Designing a minibinder against a ChsH2 OB-fold domain

The chemical problem at this site is an exposed strand edge, whose backbone needs hydrogen-bond partners and whose side chains mix threonines, greasy groups and arginines. The target is a ChsH2 C-terminal OB-fold domain-containing protein from Burkholderiales. All structures and binding outcomes here are computer predictions, not measurements.

Target sequence: MSPVAASPAPLTLSRCADCGRLDGAGRTVCAGCLSFRLEPVEAPGSGRLATWTTIRRAPSQFREDAPYDVAVVDLDAGPRVTGRLAAGGAVPEVGAAVRALACDAPYLLFELLPAAPSDSPDASPR

Starting binder, 65 residues: QRYYDLAERNFRENFAGAIGLFFPPTDPNIYATQHFRTPDGRNLRADLFFDPKTREIEILYIEEQ

Folding the sequences together gives this model.
């Protein structure tokens, strides 16, 4: 059997224990109710590309990283998060489906999912 | 033209604050190409310079996709 399409890597989000709001990781206070009772939760790293930018010239001490793409993703779980967009995928477009990748870097990494084969013969009724 | 304010706002809201993760300690004049969708449904490309110390944004030009 073909490998199952890779699942999105889980992301650690921040959930407010007092009001239940989800936000991206790294907050010290809930953006909604200002509680300090924040707890980590995992969520699927699936979402849609909201906007993206190519950094064409990075600072001189990190010049070899450019060019690279920075993506803002609306996660299916709710929060909007920021990460890098992996190179070598499909051409990005706003609204495209993305998934998180497992990554050692201090930033999130996303990749574009292949567009569904909307013109696939199997998708059409016979 | 009318999309310059949208391009500046989109970059400021979504990308300018990511210094240190995506814009490491810096020279001025980071050159970026952003892509975003306007509220009226147009897809735009905007090329810009950004200075992370002053937080100034200079939109160079905008093209509709």
């Amino acid at each position: 059997m073909s490998p199952v399409a890779a699942s999105p890597a889980p992301l650690t989000l921040s959930r407010c224990a007092d009001c239940g709001r989800l936000d991206g990781a790294g907050r010290t206070v809930c953006a909604g109710c200002l509680s300090f009772r924040l707890e980590p939760v995992e969520a699927p790293g699936s979402g849609r590309l909201a906007t993206w930018t190519t950094i064409r010239r990075a600072p001189s001490q990190f010049r070899e990283d450019a060019p690279y793409d920075v993506a803002v993703v609306d996660l299916d779980a709710g929060p909007r998060v920021t990460g890098r967009l992996a190179a070598g995928g499909a051409v990005p477009e706003v609204g495209a489906a993305v998934r998180a990748l497992a990554c050692d870097a201090p930033y999130l990494l996303f990749e574009l999912l292949p567009a569904a084969p909307s013109d696939s013969p199997d998708a059409s009724p016979r | 033209q009318r999309y310059y304010d949208l391009a500046e706002r989109n970059f400021r809201e979504n990308f300018a604050g990511a210094i240190g993760l995506f814009f490491p300690p810096t020279d001025p004049n980071i050159y970026a190409t952003q892509h975003f969708r306007t509220p009226d449904g147009r897809n735009l490309r905007a090329d810009l310079f950004f200075d992370p110390k002053t937080r100034e944004i200079e939109i160079l030009y905008i093209e509709e996709q």

At the start, the binder's first strand pairs through Tyr31, Thr33 and His35 with the target strand running from Thr51 to Arg57. Phe15, on the binder's helix, packs against target Thr51, Trp52, Thr53, Val70 and Val72, and the loop after that helix reaches target Pro59 and Ser60. Each variant is built from the best design so far and compared with it.

In the presence of Q34N/H35F, predicted binding is enhanced. On the pairing strand, Phe35 keeps the histidine's backbone bonds and its packing on target Trp52, while Asn34 still lies against target Thr53 but gives up a backbone hydrogen bond. A less polar ring may suit the tryptophan, though the two substitutions cannot be separated. Both are carried forward.

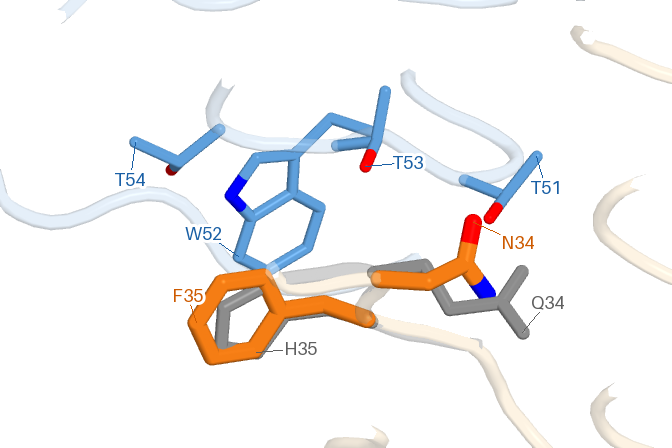
H35F and Q34N beside target Thr51 to Thr54, with old side chains gray, new ones orange and target residues blue. Each close-up shows one of several predicted models, with close polar atoms joined by dashes; some don't hold up in repeat predictions, and the text doesn't count them.

The I19P/P24K/Y31Q variant should bind more tightly than the best design so far. Gln31 preserves the backbone pairing with target Arg56 and Arg57 and packs on both, where tyrosine packed only on Arg56. A flexible, neutral side chain may fit better among arginines. In the loop, neither Pro19 nor Lys24 makes steady contact, although proline could stiffen the chain. All three are kept.

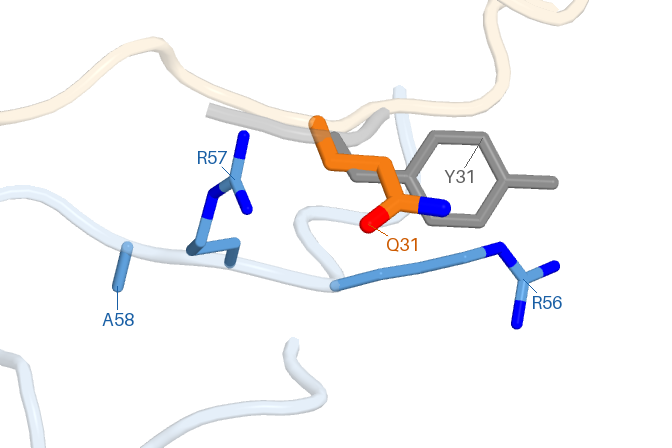
Y31Q with target Arg56, Arg57 and Ala58.

Think of F22S/N29D/F35H as neutral for predicted binding. The binder's loop trades the packing of Phe22 on target Val70 and Thr82 for a backbone hydrogen bond from Ser22 to target Gln61. Asp29 and His35 repeat their predecessors' contacts. Neither phenylalanine seems indispensable here, but the variant is not adopted.

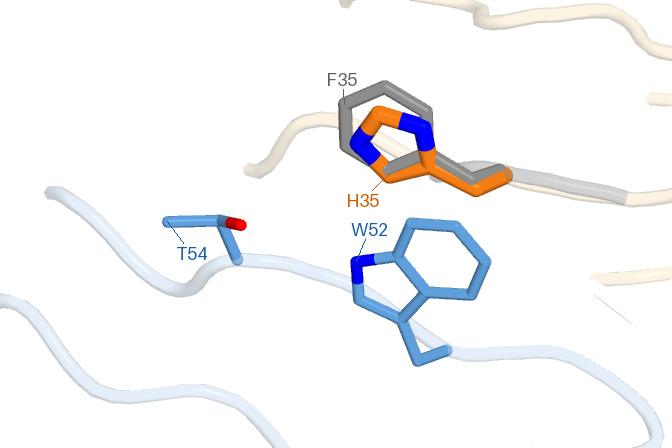
F35H with target Trp52 and Thr54.

The F23H/D27E/A32L variant is predicted to be by far the weaker binder. Asp27 packs on target Pro59 and hydrogen-bonds to Ser60, and the longer glutamate loses all of this. His23 shifts from target Pro59 to Phe62. Leu32 adds packing on target Thr53 and Ile55, but binder Ile30 loses its hold on Ile55. The lost loop anchor and crowding along the strand are both plausible causes.

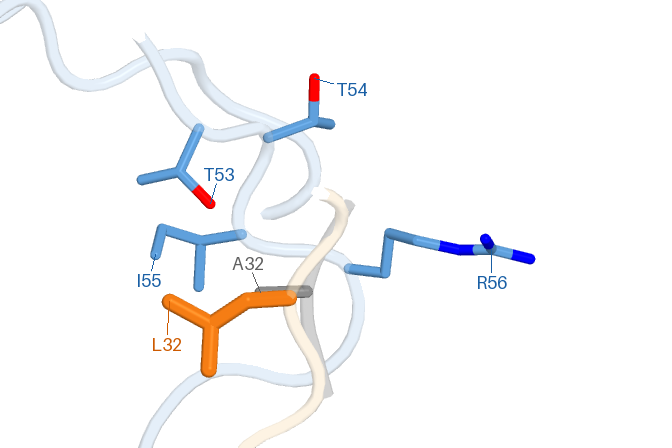
A32L with target Thr53, Thr54, Ile55 and Arg56.

Should the binder carry Q31Y/R37W, its affinity is expected to fall sharply. At the end of the pairing strand, Trp37 still packs on target Val94 but lacks the arginine's hydrogen bond to that residue's backbone. Tyr31 makes the same contacts as glutamine, so any cost there is not evident from contacts alone.

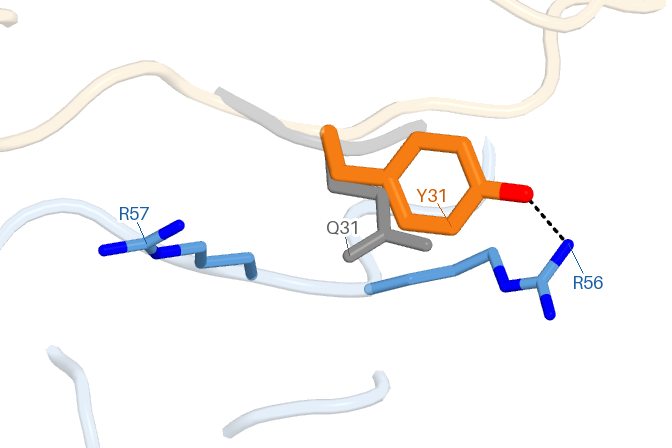
Q31Y with target Arg56 and Arg57.

Following N29Y/F49Y, the complex shows essentially unchanged predicted binding. In the loop, Tyr29 loses a backbone hydrogen bond to target Arg57 and only grazes it. On the second strand, Tyr49 loses the phenylalanine's faint contact with the same arginine. Both positions appear peripheral, and the best design so far stands.

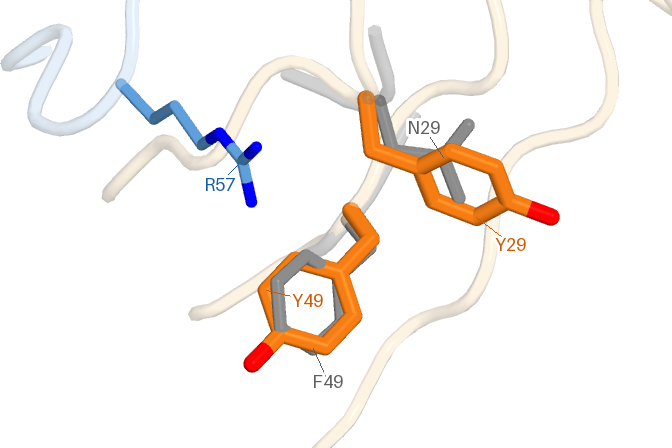
N29Y and F49Y with target Arg57.

With Q31Y/N34D/F35H, predicted binding is greatly diminished. Asn34 hydrogen-bonds to target Thr51, Thr53 and the Trp52 backbone, whereas aspartate keeps only the Thr53 bond. His35 adds a bond to Trp52, and Tyr31 again matches the glutamine's contacts. Elsewhere, binder Asn10 and Arg37 lose their bonds to target Thr51 and Val94. Tyr31 is common to this large drop and the previous one, which makes it a suspect.

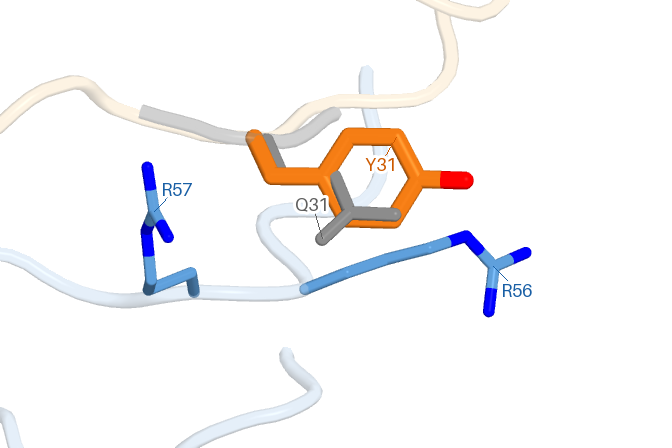
Q31Y with target Arg56 and Arg57.

The F23E/E58R variant should hold the target more tightly than the best design so far. Loop residue Phe23 packs on target Pro59, which Glu23 only brushes, and position 58 on the binder's third strand makes no steady contact either way. Binder Phe22 and Thr33 gain backbone hydrogen bonds to target Gln61 and Thr53, while Asn34 swaps its Thr53 bond for packing. The benefit may be indirect, perhaps from a resettled loop. Both substitutions are carried forward.

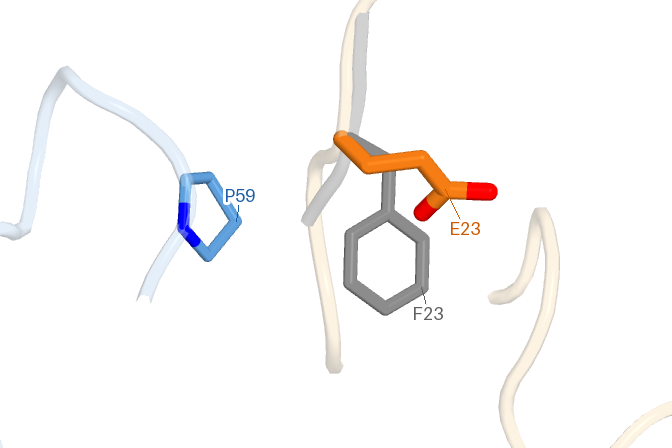
F23E with target Pro59.

F35R/R45L counts as a downgrade to predicted binding. Leu45, on the second strand, removes a positive charge close to target Arg56, which ought to help. Arg35 keeps the backbone pairing and still packs on target Trp52, but neighboring Asn34 loses its bond to the Trp52 backbone, and binder Asn14 its bond to target Arg80. A long, charged side chain may sit less well on the tryptophan than a ring does.

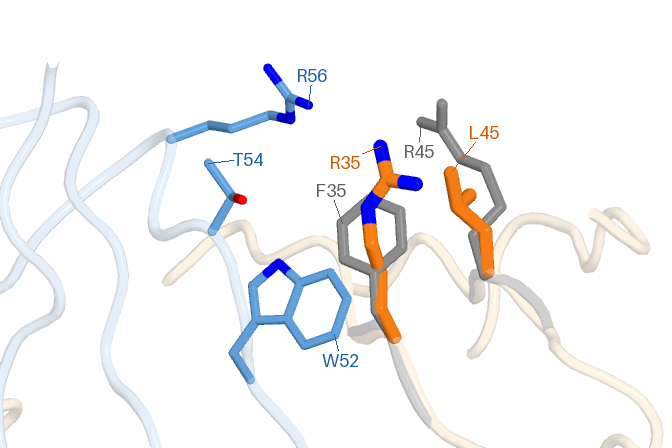
F35R and R45L with target Trp52, Thr54 and Arg56.

Built from the same design, F15Y/F22V is the weaker binder in the predictions. Tyr15 retains the phenylalanine's packing and adds hydrogen bonds to target Thr51 and the Trp52 backbone. Val22 still meets target Gln61 and Phe62 but no longer reaches Tyr107. Since serine was tolerated at 22 in an earlier design, the cost may lie in burying a hydroxyl at 15, which its new bonds need not repay.

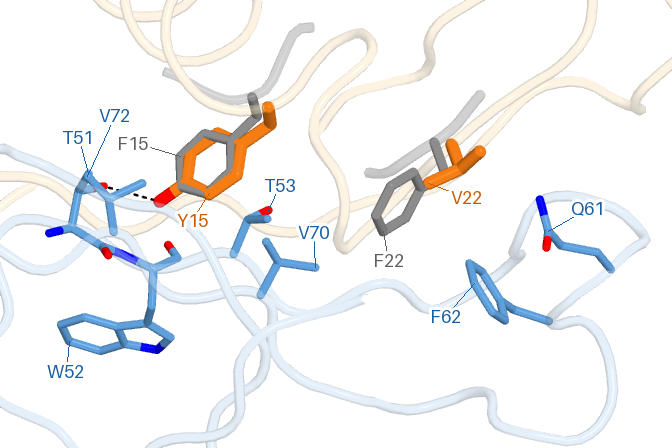
F15Y and F22V with target Thr51, Trp52, Thr53, Gln61, Phe62, Val70 and Val72.

If the binder carries F15L/P19A, its affinity is expected to fall. Leu15 makes no steady contact with the patch that phenylalanine covers, and binder Asn10 and Asn14 lose their bonds to target Thr51 and Arg80. Ala19 gains packing on target Tyr107 and binder Glu13 forms a salt bridge with Arg80, evidently without making up the difference. The patch seems to need a ring's reach and flat face.

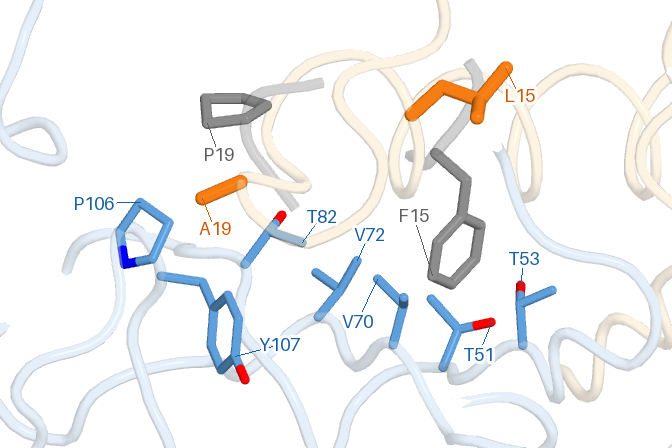
F15L and P19A with target Thr51, Thr53, Val70, Val72, Thr82, Pro106 and Tyr107.

Following Q31D/F49Q, modelled binding is severely impaired. Asp31 keeps the backbone pairing and forms a salt bridge with target Arg57, but loses the glutamine's packing along both arginines. Gln49 makes no steady contact, and binder Phe22 leaves target Gln61 and Phe62. Aspartate is a poor strand former, and losing Phe49 could loosen the binder's own fold. Either might outweigh an exposed salt bridge.

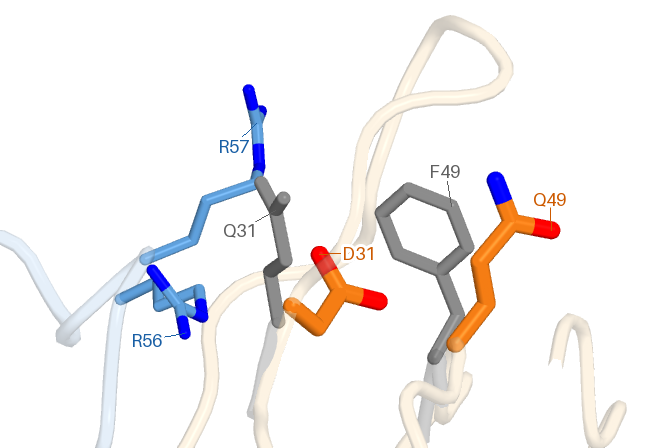
Q31D and F49Q with target Arg56 and Arg57.

In the presence of I30Q/Q31N/F35H, predicted binding is much reduced. Ile30 packs on target Ile55 and Pro59, and glutamine abandons both for Arg56 and Arg57. The shorter Asn31 pairs only with Arg56 and loses its packing, while binder Phe22 leaves target Gln61, Phe62 and Tyr107. His35 keeps the ring's contacts, so the damage more likely comes from positions 30 and 31.

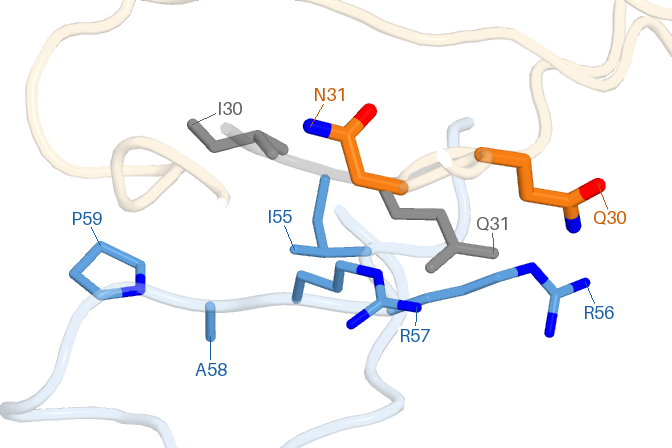
Q31N and I30Q with target Ile55 to Pro59.

The F15T/E23I/F35L variant should bind far less tightly than the best design so far. No reliable bound arrangement emerges, so its contacts cannot be read. It removes both the helix ring that covers target Val70 and Val72 and the strand ring on target Trp52, a likelier cause than the change at lightly engaged position 23.

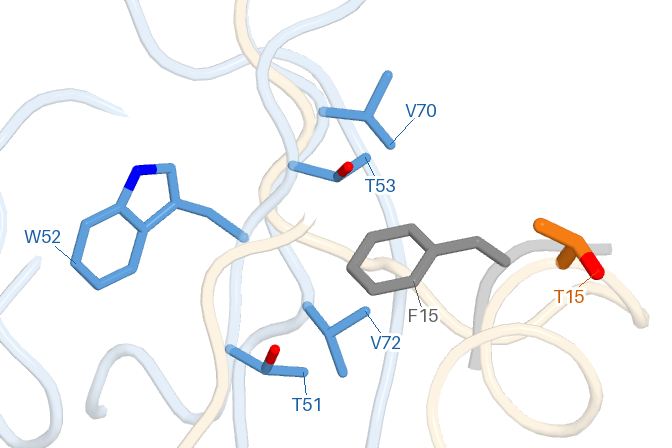
F15T, laid onto the earlier design's pose, with target Thr51, Trp52, Thr53, Val70 and Val72.

Think of L21G/F22S/Q31Y as a step down in predicted binding. Gly21 loses the leucine's packing on target Ile55, and Ser22 keeps target Phe62 but loses Gln61 and Tyr107. Tyr31 once more leaves the contacts unchanged. A smaller, floppier loop could explain the decline, as could the tyrosine.

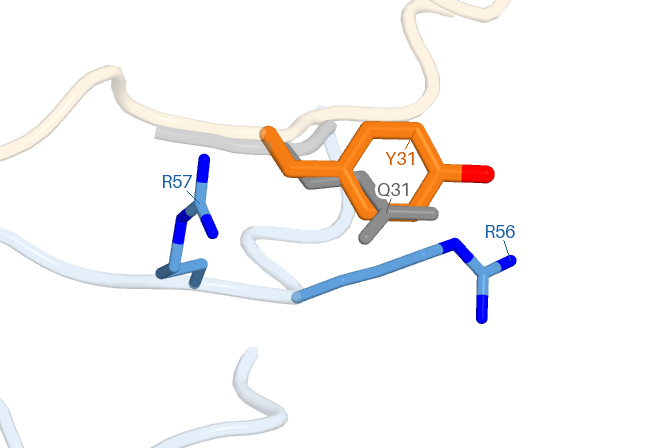
Q31Y with target Arg56 and Arg57.

The F15L/T33Y/F35D variant is computed to be much the weaker binder, and it finds no dependable position on the target. Both rings are again gone, with a charge replacing the one on target Trp52. Thr33, which pairs with target Thr54 and hydrogen-bonds to Arg56, gives way to a bulky tyrosine. Any of these could unsettle the interface.

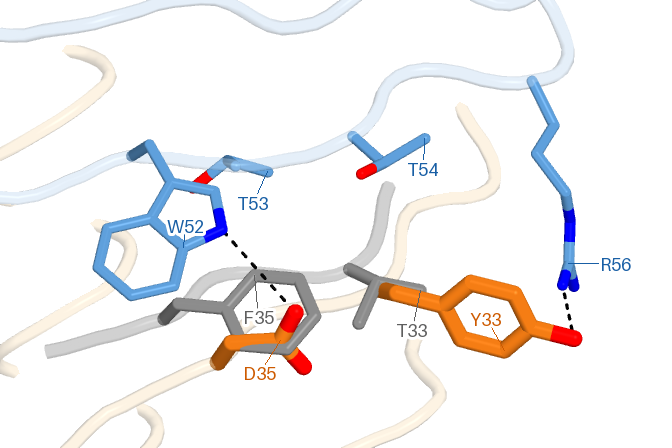
T33Y and F35D with target Trp52, Thr53, Thr54 and Arg56.

Should the binder carry N34D/F35H, its affinity is expected to hold steady. Asp34 replaces the asparagine's bonds to target Thr51 and Trp52 with one to Thr53, while His35 keeps its pairing and packing and adds a bond to Trp52. The pair is not adopted. Its tolerance points to Q31Y as the cause of the large drop when all three came together, although that variant predates F23E/E58R.

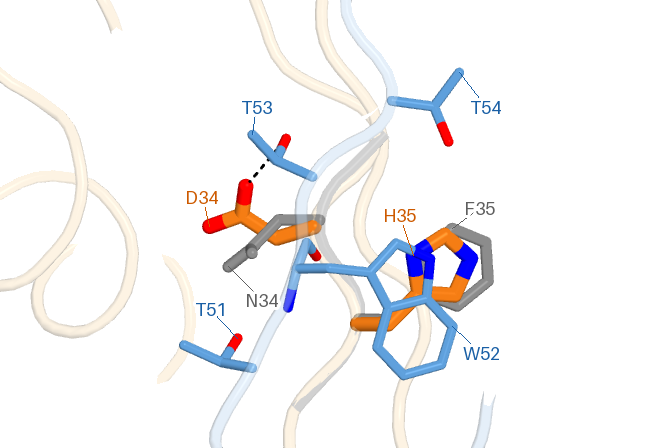
F35H and N34D with target Thr51 to Thr54.

Following Q31Y/A32G, predicted binding is badly impaired, and no trustworthy complex is modelled. Ala32 only skims target Thr53 to Arg56, but glycine would make the middle of the pairing strand more flexible. That may compound the apparent cost of tyrosine next door.

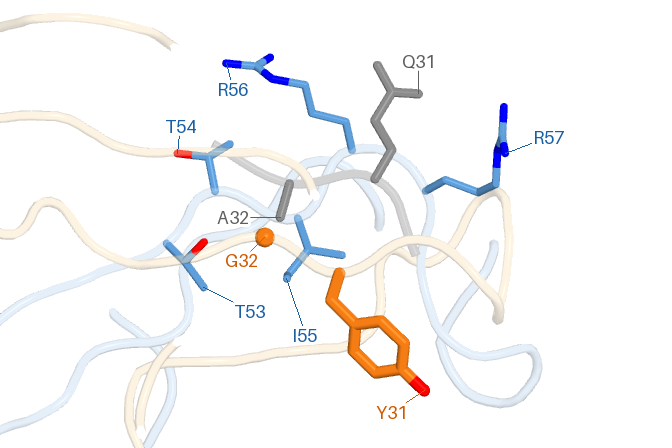
Q31Y and A32G, laid onto the earlier design's pose, with target Thr53 to Arg57.

The best design overall carries I19P/F23E/P24K/Y31Q/Q34N/H35F/E58R. It is predicted to bind far better than the start, with a confidently modelled interface.

Final binder: QRYYDLAERNFRENFAGAPGLFEKPTDPNIQATNFFRTPDGRNLRADLFFDPKTREIRILYIEEQ

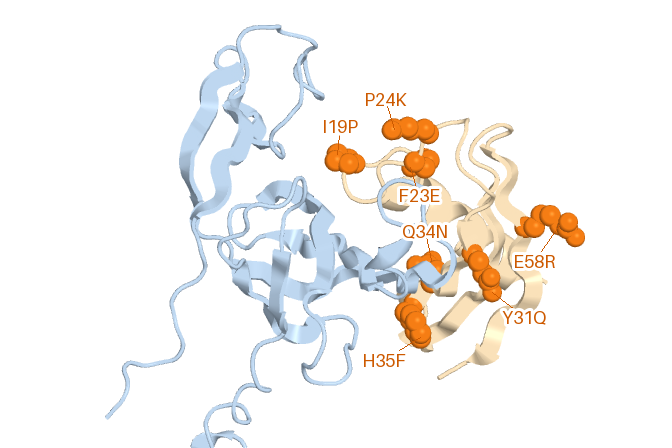
The final complex, with the target pale blue, the binder pale orange and side chains that differ from the start as orange spheres.

For this target, the predictions favor a binder strand that pairs with the edge from Thr51 to Arg57 through binder positions 31, 33 and 35. They favor glutamine at 31 along the target's arginines, where every variant bringing in tyrosine, aspartate or asparagine fares worse. Position 35 does best with a ring on target Trp52, either phenylalanine or histidine, and 34 accepts a short polar side chain. Phe15 is the favored cover for the patch around target Val70 and Val72, ahead of tyrosine or smaller residues.

Around that core, the predictions favor keeping binder Ile30 and Leu21 on target Ile55, Asp27 at Ser60, Arg37 at Val94, and Ala32 and Thr33 in the strand. These preferences are tentative, because substitutions always come in groups. What to avoid is removing both rings, putting glycine in the pairing strand, and trading established packing for a salt bridge or extra hydrogen bonds.